The target is the AMED_5909 family protein from Pseudonocardiaceae.

Target sequence: MDERRPAAVWQDVQACQTLMQVHEALARLRPPKGADAARWVTYRRRSAAAYEQIADIDRGHHHEALYWAQRERTQANEIARHGVPKPGGSGAGQS

Starting binder, an 88-residue minibinder: SEDSEIFELIYEALESGDIDEFLQEHRDEIRELLNPEQRKGFDAFLEYISGDNDLDYVDMSPEEVLKAREAGMAFFDFLDQVLERREQ

Backbone model:
Amino acid sequence: MDERRPAAVWQDVQACQTLMQVHEALARLRPPKGADAARWVTYRRRSAAAYEQIADIDRGHHHEALYWAQRERTQANEIARHGVPKPGGSGAGQS
Amino acid sequence: SEDSEIFELIYEALESGDIDEFLQEHRDEIRELLNPEQRKGFDAFLEYISGDNDLDYVDMSPEEVLKAREAGMAFFDFLDQVLERREQ
């Protein structure tokens, strides 16, 4: 089906016309396990921009797209401040 | 009808940005008002929100992330339908 697309590019995200297409493209661009904090921050911030863009294109999902944009931006800021959490570090789950 | 009252409160929570807390507090009430298809979207969305806040979500495969996001979209689509009926 789509297993023959080993590499996606950020231009695929800019071509999206629906929120679902943005979700699909971002899932394929997700950094691999073990990527460093800078790569995760870049991914999350570009994802937020993509959701903000699609909010004006896929107007039937305007508020949902902005909701996802806010969550991606929050996640990027968390990683920028605290780094990528280690496996076994469950401090957030204990609060 | 009385069923629409809880969905009006969801609308207010979404607009204020406190939807996570509200949905967890009223989970059972909301689920009772949903049909099986709508319930699947609601359950998936709640599970996704919980995991995403812990950054444990970064270990999920792209397919798992996408599946959770698709289920969340189903819930938001239903909420939009409720909101349209209230504004008519």

No binding was measured here; the structures and the effects of every mutation alike are computed predictions.

## Mutant 1: Leu55Val, Asp80Ala

With Leu55Val and Asp80Ala in place, the binder was predicted to bind the target about as well as before, so the starting design remained the reference. Leu55, on the binder's helix 4, had packed against the target's Pro85; the shorter Val55 held no steady contact. Asp80, on helix 5, had only grazed the target's Gly60, and Ala80 lost even that. Both contacts were probably too marginal to matter much.

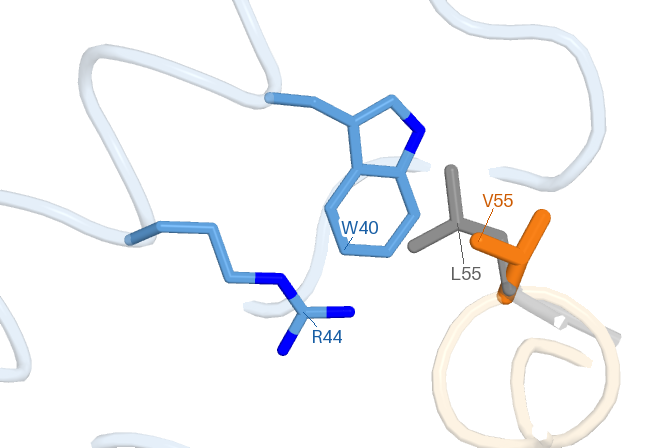
Leu55Val, with the old side chain in gray, the new one in orange and target residues Trp40 and Arg44 in blue; the old binder is laid onto the new pose. Each close-up shows one of several predicted models, with close polar atoms joined by dashes; the text follows the consensus of the predictions, so the two can differ.

## Mutant 2: Asp20Gln, Met60Gln, Phe76His

Swapping in Asp20Gln, Met60Gln and Phe76His was predicted to leave a weaker binder of the target, and the reference was kept. In the reference, Asp20 on helix 2 hydrogen-bonded to the target's Tyr67 and formed a salt bridge with its Arg71. Met60, in a loop, came only marginally near Arg30, while Phe76 on helix 5 packed against Glu64 and Tyr67. The model could not place the mutant clearly, so its new contacts are unknown. One likely cost is that neutral glutamine cannot form the salt bridge to Arg71.

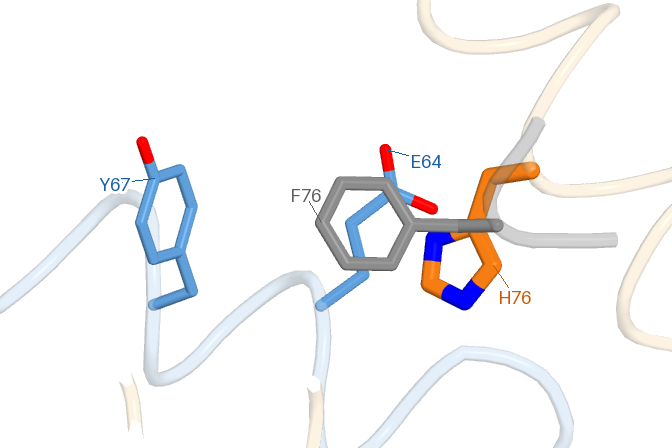
Phe76His beside target residues Glu64 and Tyr67.

## Mutant 3: Val58Glu, Phe78Lys

By the model's reckoning, the variant with Val58Glu and Phe78Lys was about as good a binder as the reference, which stayed unchanged. Val58, on helix 4, had packed against the target's Trp40. Glu58 gave up that contact and sat loosely near Arg30 and Lys33. Position 78, on helix 5, had no steady target contact with either residue. The nearby positive charges may have compensated glutamate for the lost packing.

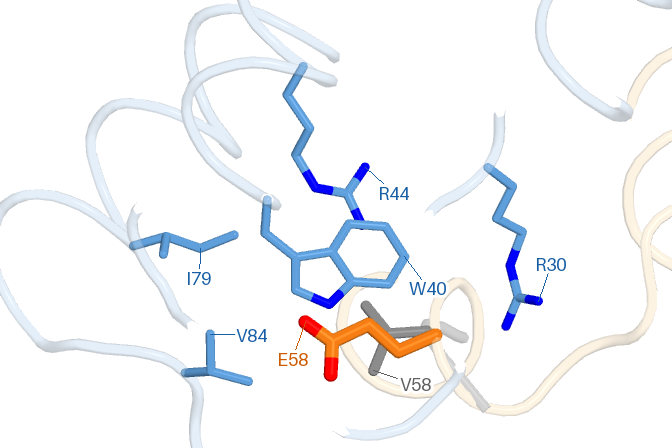
Val58Glu with target residues Arg30, Trp40, Arg44, Ile79 and Val84.

## Mutant 4: Tyr48Met, Ile49Glu, Leu66Trp

The predicted call on Tyr48Met, Ile49Glu and Leu66Trp was reduced binding, and the reference stood. On helix 3, Tyr48 had packed against the target's Trp68 and Ile49 against Arg71; on helix 5, Leu66 had packed against His23 and Glu24. No trustworthy arrangement emerged for the mutant, so the replacements cannot be followed contact by contact. Tryptophan is much bulkier than leucine and may not have fitted at position 66, but the three mutations were not separated.

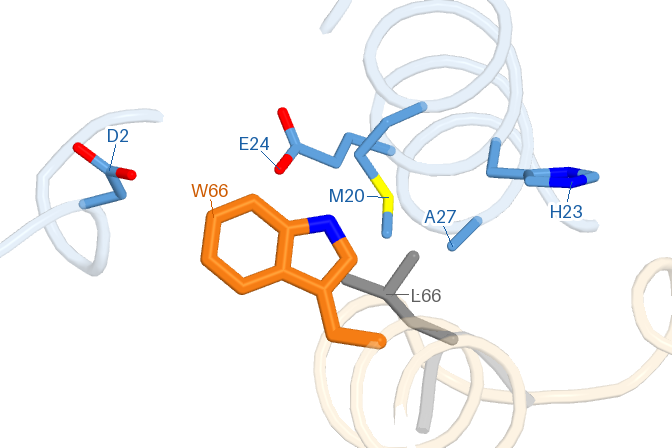
Leu66Trp, with the variant laid onto the earlier design's pose, and target residues Asp2, Met20, His23, Glu24 and Ala27.

## Mutant 5: Asp52Gln, Met73Ile, Phe76Leu

Bearing Asp52Gln, Met73Ile and Phe76Leu, the binder was predicted to bind the target less strongly, so the reference was retained. Asp52, on helix 4, had no steady target contact to lose. On helix 5, Met73 had packed against the target's Leu19, Met20, His23, His61 and Glu64, and Phe76 against Glu64 and Tyr67. The mutant's own pose was uncertain. Leucine lacks the aromatic ring that Phe76 had offered Tyr67, which may be part of the cost.

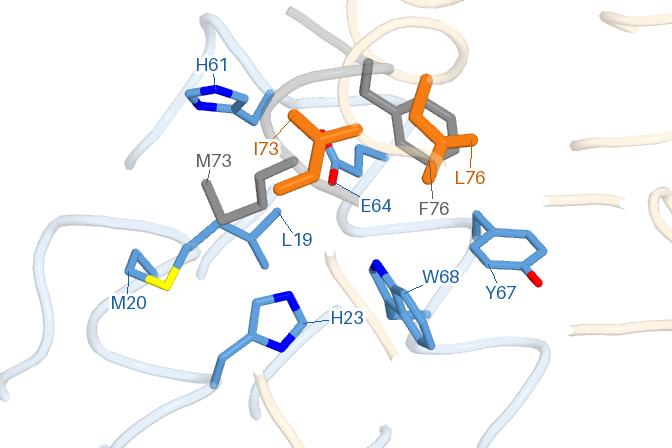
Met73Ile and Phe76Leu with target residues Leu19, Met20, His23, His61, Glu64, Tyr67 and Trp68.

## Mutant 6: Tyr57Glu, Asp80Glu, Glu84Lys

Scored together, Tyr57Glu, Asp80Glu and Glu84Lys were predicted to be beneficial, and this mutant became the new reference. On helix 4, the backbone of residue 57 kept its hydrogen bond to the target's Arg30, while the Glu57 side chain added a salt bridge with Arg44, despite lying near the like-charged Glu72. On helix 5, Asp80 had only grazed Gly60, whereas Glu80 hydrogen-bonded to His63. Position 84 touched nothing steadily before or after. The new charge pairing with Arg44 may have helped, though no single mutation can be credited.

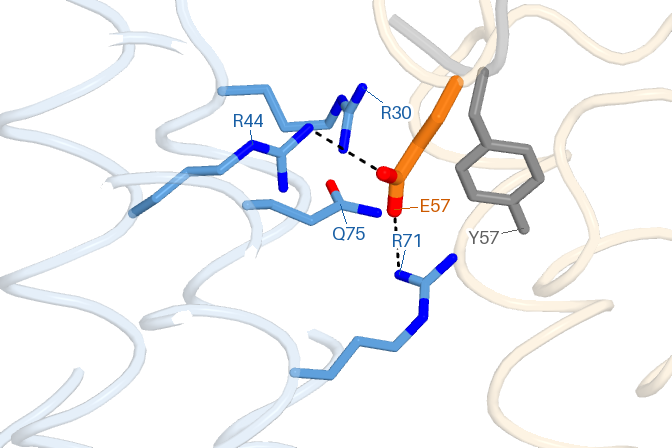
Tyr57Glu with target residues Arg30, Arg44, Arg71 and Gln75.

## Mutant 7: Asp56Asn, Leu66Trp, Phe76Ala

With Asp56Asn, Leu66Trp and Phe76Ala in place, the binder was predicted to bind the target far worse, and the reference was unchanged. Asp56, on helix 4, had made no steady contact. Leu66 had packed against the target's His23, Glu24 and Ala27, and Phe76 against Glu64 and Tyr67. The model found no dependable placement for the mutant. Alanine removes nearly all of phenylalanine's bulk, so a loss of packing at position 76 is a reasonable suspicion.

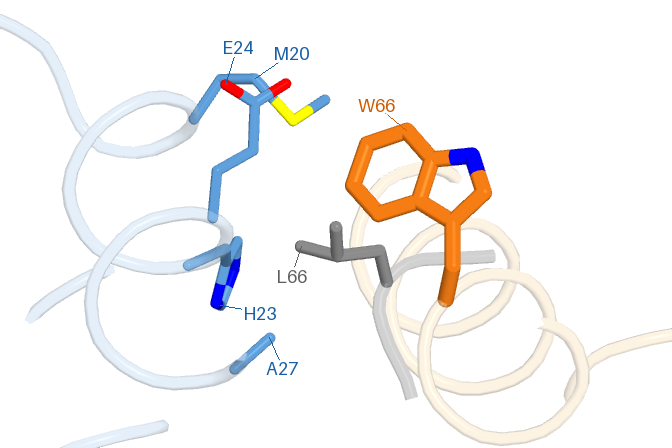
Leu66Trp with target residues Met20, His23, Glu24 and Ala27.

## Mutant 8: Tyr11His, Asp56Glu, Leu66Ile

Swapping in Tyr11His, Asp56Glu and Leu66Ile was predicted to leave a weaker binder, and the reference held its place. Tyr11, on helix 1, had packed against and hydrogen-bonded to the target's His63; His11 merely brushed it. Ile66 still packed against Glu24 and Ala27 but exchanged His23 for Met20. Position 56 remained without contact. Elsewhere, Val65 lost its packing on Arg30, and Arg69 was no longer close to the like-charged Arg44. The weakened contact of the smaller residue at position 11 may have contributed.

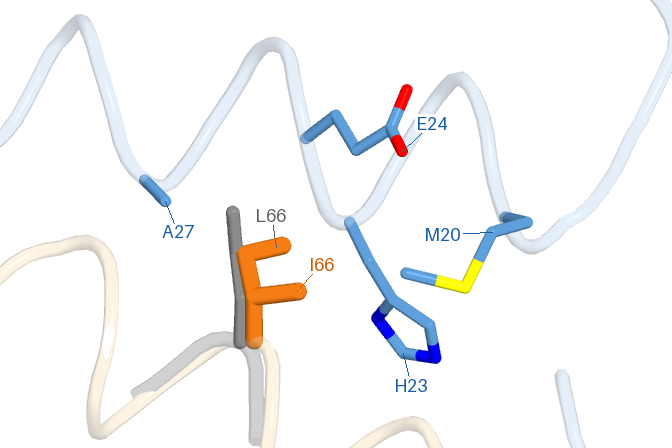
Leu66Ile with target residues Met20, His23, Glu24 and Ala27.

## Mutant 9: Leu66His, Phe76Ile

By the model's reckoning, the variant with Leu66His and Phe76Ile was a far weaker binder than the reference, which was kept. Both positions lie on helix 5: Leu66 had packed against the target's His23, Glu24 and Ala27, and Phe76 against Glu64 and Tyr67. Again the mutant's pose was too uncertain to read. Histidine is more polar than leucine and probably suited the packing at position 66 less well, but the share of each mutation is unknown.

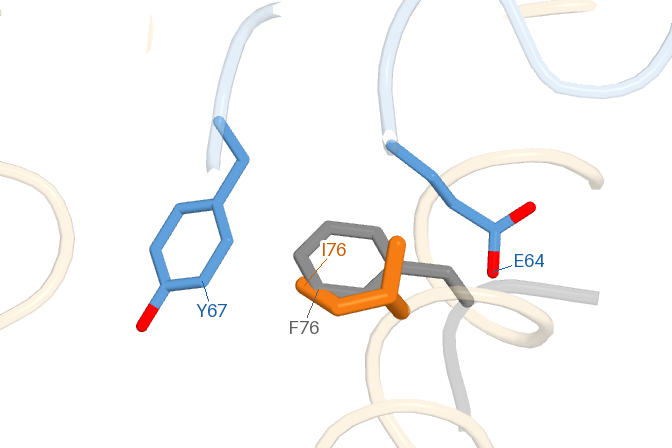
Phe76Ile with target residues Glu64 and Tyr67.

## Mutant 10: Tyr48Asp, Glu57Gln, Arg69Ser

The predicted call on Tyr48Asp, Glu57Gln and Arg69Ser was reduced binding, so the reference remained. Tyr48 had packed against the target's Trp68; Asp48 only skirted Arg71. Gln57 kept the backbone hydrogen bond to Arg30 but lost the salt bridge with Arg44. On helix 5, Arg69 had packed against His23 and Trp68, hydrogen-bonded to Tyr51 and paired with Glu72, although close to the like-charged Arg44; Ser69 kept only His23. Asp56 gained packing on Gln75, and the Met60 backbone a hydrogen bond to Arg30. Short, uncharged serine could not replace the pairing with Glu72, a probable cost.

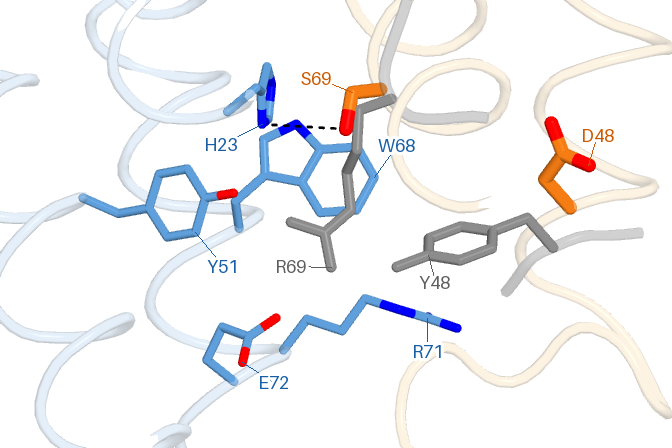
Arg69Ser and Tyr48Asp with target residues His23, Tyr51, Trp68, Arg71 and Glu72.

## Mutant 11: Ile19Tyr, Pro62Met

Bearing Ile19Tyr and Pro62Met, the binder was predicted to bind the target less strongly, and the reference was not replaced. Tyr19, on helix 2, still packed against the target's Tyr67. Met62, on helix 5, kept Ala27 and added Arg28. The Met60 backbone also gained a hydrogen bond to Arg30. Elsewhere, Leu14 lost Tyr67, Val65 lost Arg30, and the Glu57 backbone lost its hydrogen bond to Arg30. Contacts at the mutated positions do not explain the decline; the losses elsewhere might.

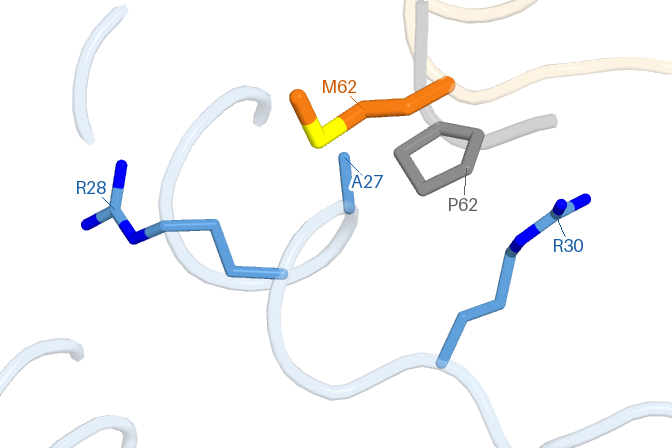
Pro62Met with target residues Ala27, Arg28 and Arg30.

## Mutant 12: Glu57Ile, Met73Phe, Phe76Tyr

Scored together, Glu57Ile, Met73Phe and Phe76Tyr were predicted to be detrimental, and the reference stayed. Ile57 kept the backbone hydrogen bond to the target's Arg30 but not the salt bridge with Arg44. Phe73 still packed against Leu19, Met20 and His61 and kept its backbone hydrogen bond to Glu64, but lost packing on His23 and Glu64. Tyr76 held Glu64 and lost Tyr67. Leu14 also lost Tyr67, while Asp59 gained packing on Pro87 and Asp77 moved away from the like-charged Glu64. Tyrosine's added polar group may have suited position 76 less well than plain phenylalanine.

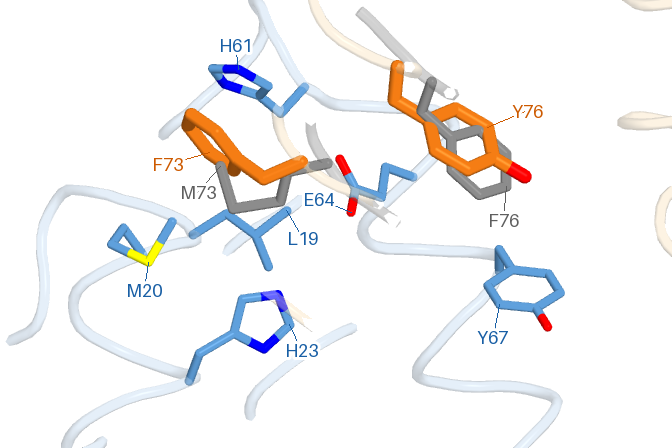
Met73Phe and Phe76Tyr with target residues Leu19, Met20, His23, His61, Glu64 and Tyr67.

## Mutant 13: Glu57Arg, Met73Tyr

With Glu57Arg and Met73Tyr in place, the binder was predicted to bind the target about the same, leaving the reference as it was. Arg57 kept the backbone hydrogen bond to the target's Arg30 but, being positive, could not pair with Arg44. The Asp56 backbone, however, gained a hydrogen bond to Arg44. Tyr73 packed against Leu19, Met20 and His61, hydrogen-bonded to His61 and kept its backbone bond to Glu64. Leu14 lost Tyr67, and Asp77 lost its hydrogen bond to His61 and its proximity to Glu64. Gains and losses may roughly have cancelled.

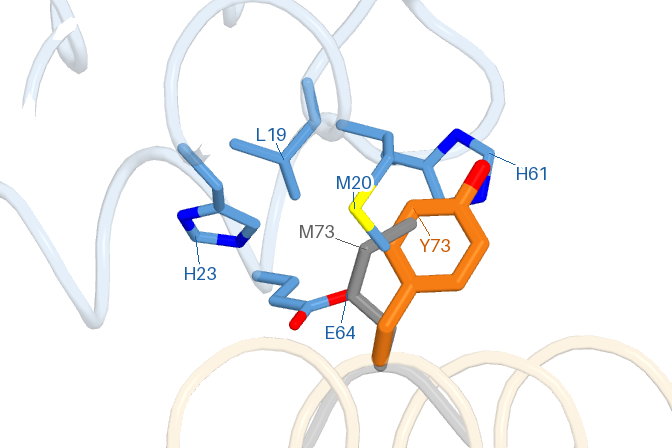
Met73Tyr with target residues Leu19, Met20, His23, His61 and Glu64.

## Mutant 14: Ile19Leu, Phe45Tyr, Met73Asn

Swapping in Ile19Leu, Phe45Tyr and Met73Asn was predicted to leave an equally good binder, near enough, and the reference was kept. Leu19 still packed against the target's Tyr67. Tyr45, on helix 3, kept its packing on Tyr67 and Trp68 and added a hydrogen bond to Tyr67. Asn73 lost Met73's broad packing and only skimmed Glu64. Glu80 gained packing on Gly60 and His61 and a hydrogen bond to the backbone of His62, while Tyr11 lost His63 and Asp77 its bond to His61. The new polar contacts may have offset the lost packing.

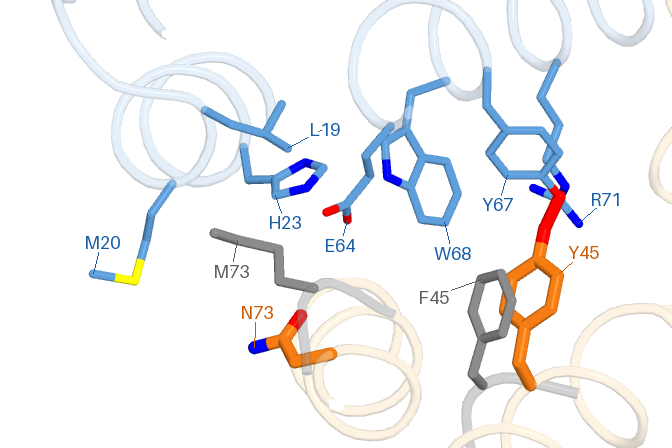
Met73Asn and Phe45Tyr with target residues Leu19, Met20, His23, Glu64, Tyr67, Trp68 and Arg71.

## Mutant 15: Gly17Asp, Asn35Ser

By the model's reckoning, the variant with Gly17Asp and Asn35Ser was a stronger binder than the reference, and it took over that role. Both positions lie in loops. Gly17 had barely approached the target's Gln70, and Asp17 made no steady contact; position 35 had none before or after. Elsewhere, Leu79 gained packing on His63, Tyr11 lost His63, Leu14 lost Tyr67, and Glu57 was no longer close to Glu72. These contacts do not clearly explain the gain.

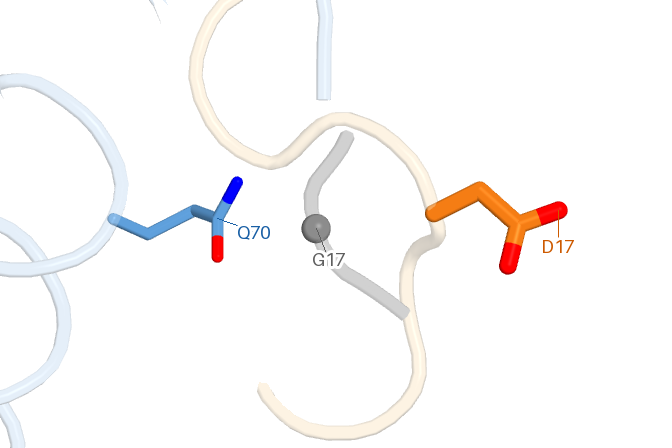
Gly17Asp with target residue Gln70.

## Mutant 16: Phe45Gln, Phe76Leu, Glu80Trp

The predicted call on Phe45Gln, Phe76Leu and Glu80Trp was a large reduction in binding, and the reference stood. Phe45 had packed against the target's Tyr67 and Trp68, and Phe76 against His63, Glu64 and Tyr67. Glu80 had packed on Gly60 and hydrogen-bonded to both the side chain and the backbone of His63. The mutant had no reliable pose. Two aromatic residues were lost from around Tyr67, a plausible but unproven cause.

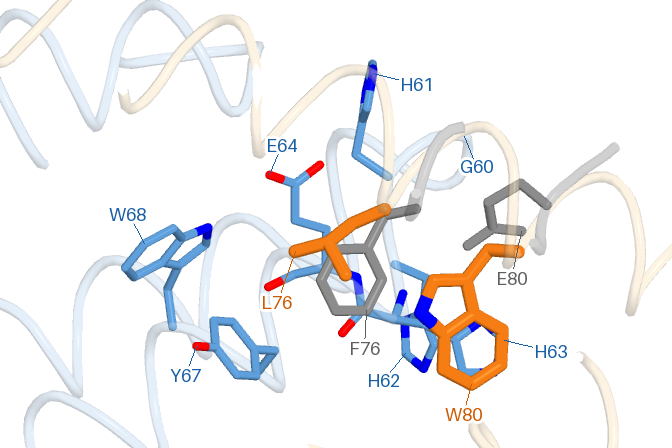
Glu80Trp and Phe76Leu, with the variant laid onto the earlier design's pose, and target residues Gly60, His61, His62, His63, Glu64, Tyr67 and Trp68.

## Mutant 17: Asp54Glu, Arg69Lys, Gly72Ala

Bearing Asp54Glu, Arg69Lys and Gly72Ala, the binder was predicted to bind the target more strongly, and it became the reference. Asp54, on helix 4, had hovered near the target's Arg44, Arg71 and Gln75; Glu54 made no steady contact. Lys69 preserved the packing on His23 and Trp68, the hydrogen bond to Tyr51 and the salt bridge with Glu72, without Arg69's closeness to Arg44. Gly72 had only grazed Glu64, whereas Ala72 packed against Trp68. The Met60 backbone gained a hydrogen bond to Arg30. Alanine's extra methyl group may have helped, but the mutations were not tested apart.

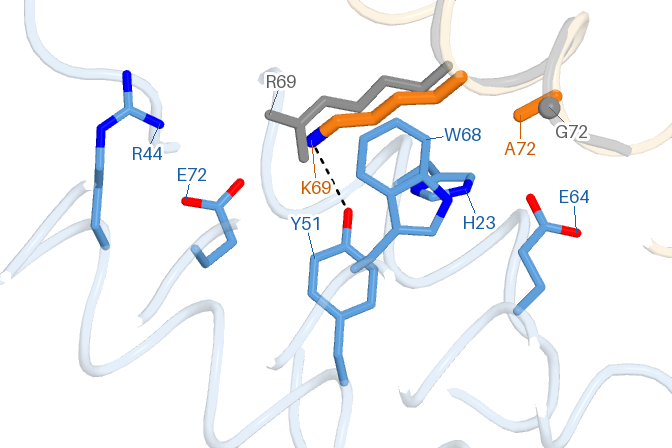
Arg69Lys and Gly72Ala with target residues His23, Arg44, Tyr51, Glu64, Trp68 and Glu72.

## Mutant 18: Phe45Tyr, Tyr48Ser, Asp59Ser

Scored together, Phe45Tyr, Tyr48Ser and Asp59Ser were predicted to be strongly detrimental, and the reference was kept. Tyr45 hydrogen-bonded to the target's Tyr67 but lost its packing on Tyr67 and Trp68. Ser48 made no steady contact, and Ser59, on helix 4, only grazed Pro87, where Asp59 had packed. Leu55 gained Trp68 and Arg71, and Asp56 a salt bridge with Arg30. Glu57 lost its salt bridges with Arg30 and Arg44, and Lys69 its own with Glu72. Small serine could not replace Tyr48's aromatic packing on Trp68, a likely contributor.

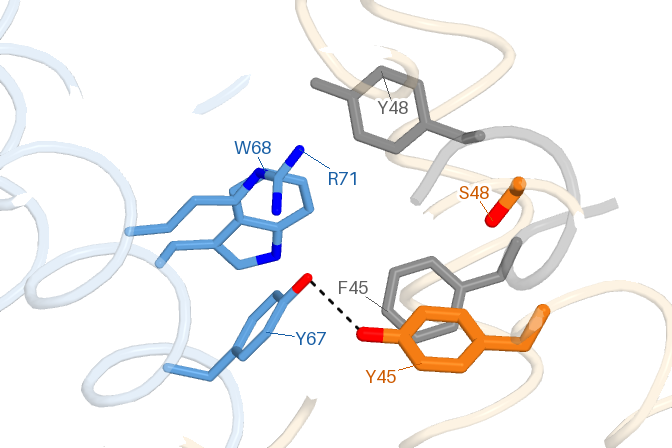
Phe45Tyr and Tyr48Ser with target residues Tyr67, Trp68 and Arg71.

## The final design

The best design overall was mutant 17, which carried the mutations of mutants 6, 15 and 17 and was predicted to bind far better than the starting binder.

Final binder: SEDSEIFELIYEALESDDIDEFLQEHRDEIRELLSPEQRKGFDAFLEYISGDNELDEVDMSPEEVLKAKEAAMAFFDFLEQVLKRREQ

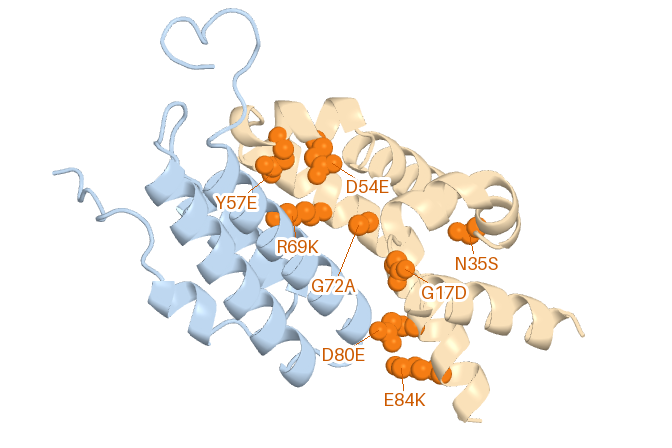
The whole final complex, with the target in pale blue, the binder in pale orange and the side chains that differ from the start as orange spheres.

## What this target wants from a binder

The predictions favor an aromatic and greasy core facing the target's Tyr67 and Trp68. Phenylalanine was best kept at position 76: every replacement tried there came in a weaker mutant, though always with other mutations. Leu66 showed the same pattern, whether the substitute was bulkier, more polar or merely reshaped. Tyr48 also appeared worth keeping. At position 45, tyrosine was tolerated once, but glutamine appeared only in a much weaker mutant.

Around that core, charge should complement the target. Position 69 favored a long, positive side chain that reaches Glu72, and lysine served well. Asp20 paired with Arg71, and its one replacement came in a weaker mutant. Glutamate at positions 57 and 80 arrived with an improvement, facing Arg44 and His63 respectively, yet arginine at 57 was tolerated, so that charge seems helpful rather than essential.

Positions 55 and 58 looked forgiving, and 73 accepted some changes. Ala72 is a reasonable choice beside Trp68. The benefit seen with the loop changes at 17 and 35 remains unexplained. The main things to avoid are small or polar replacements in the aromatic core and the loss of the positive charge at 69.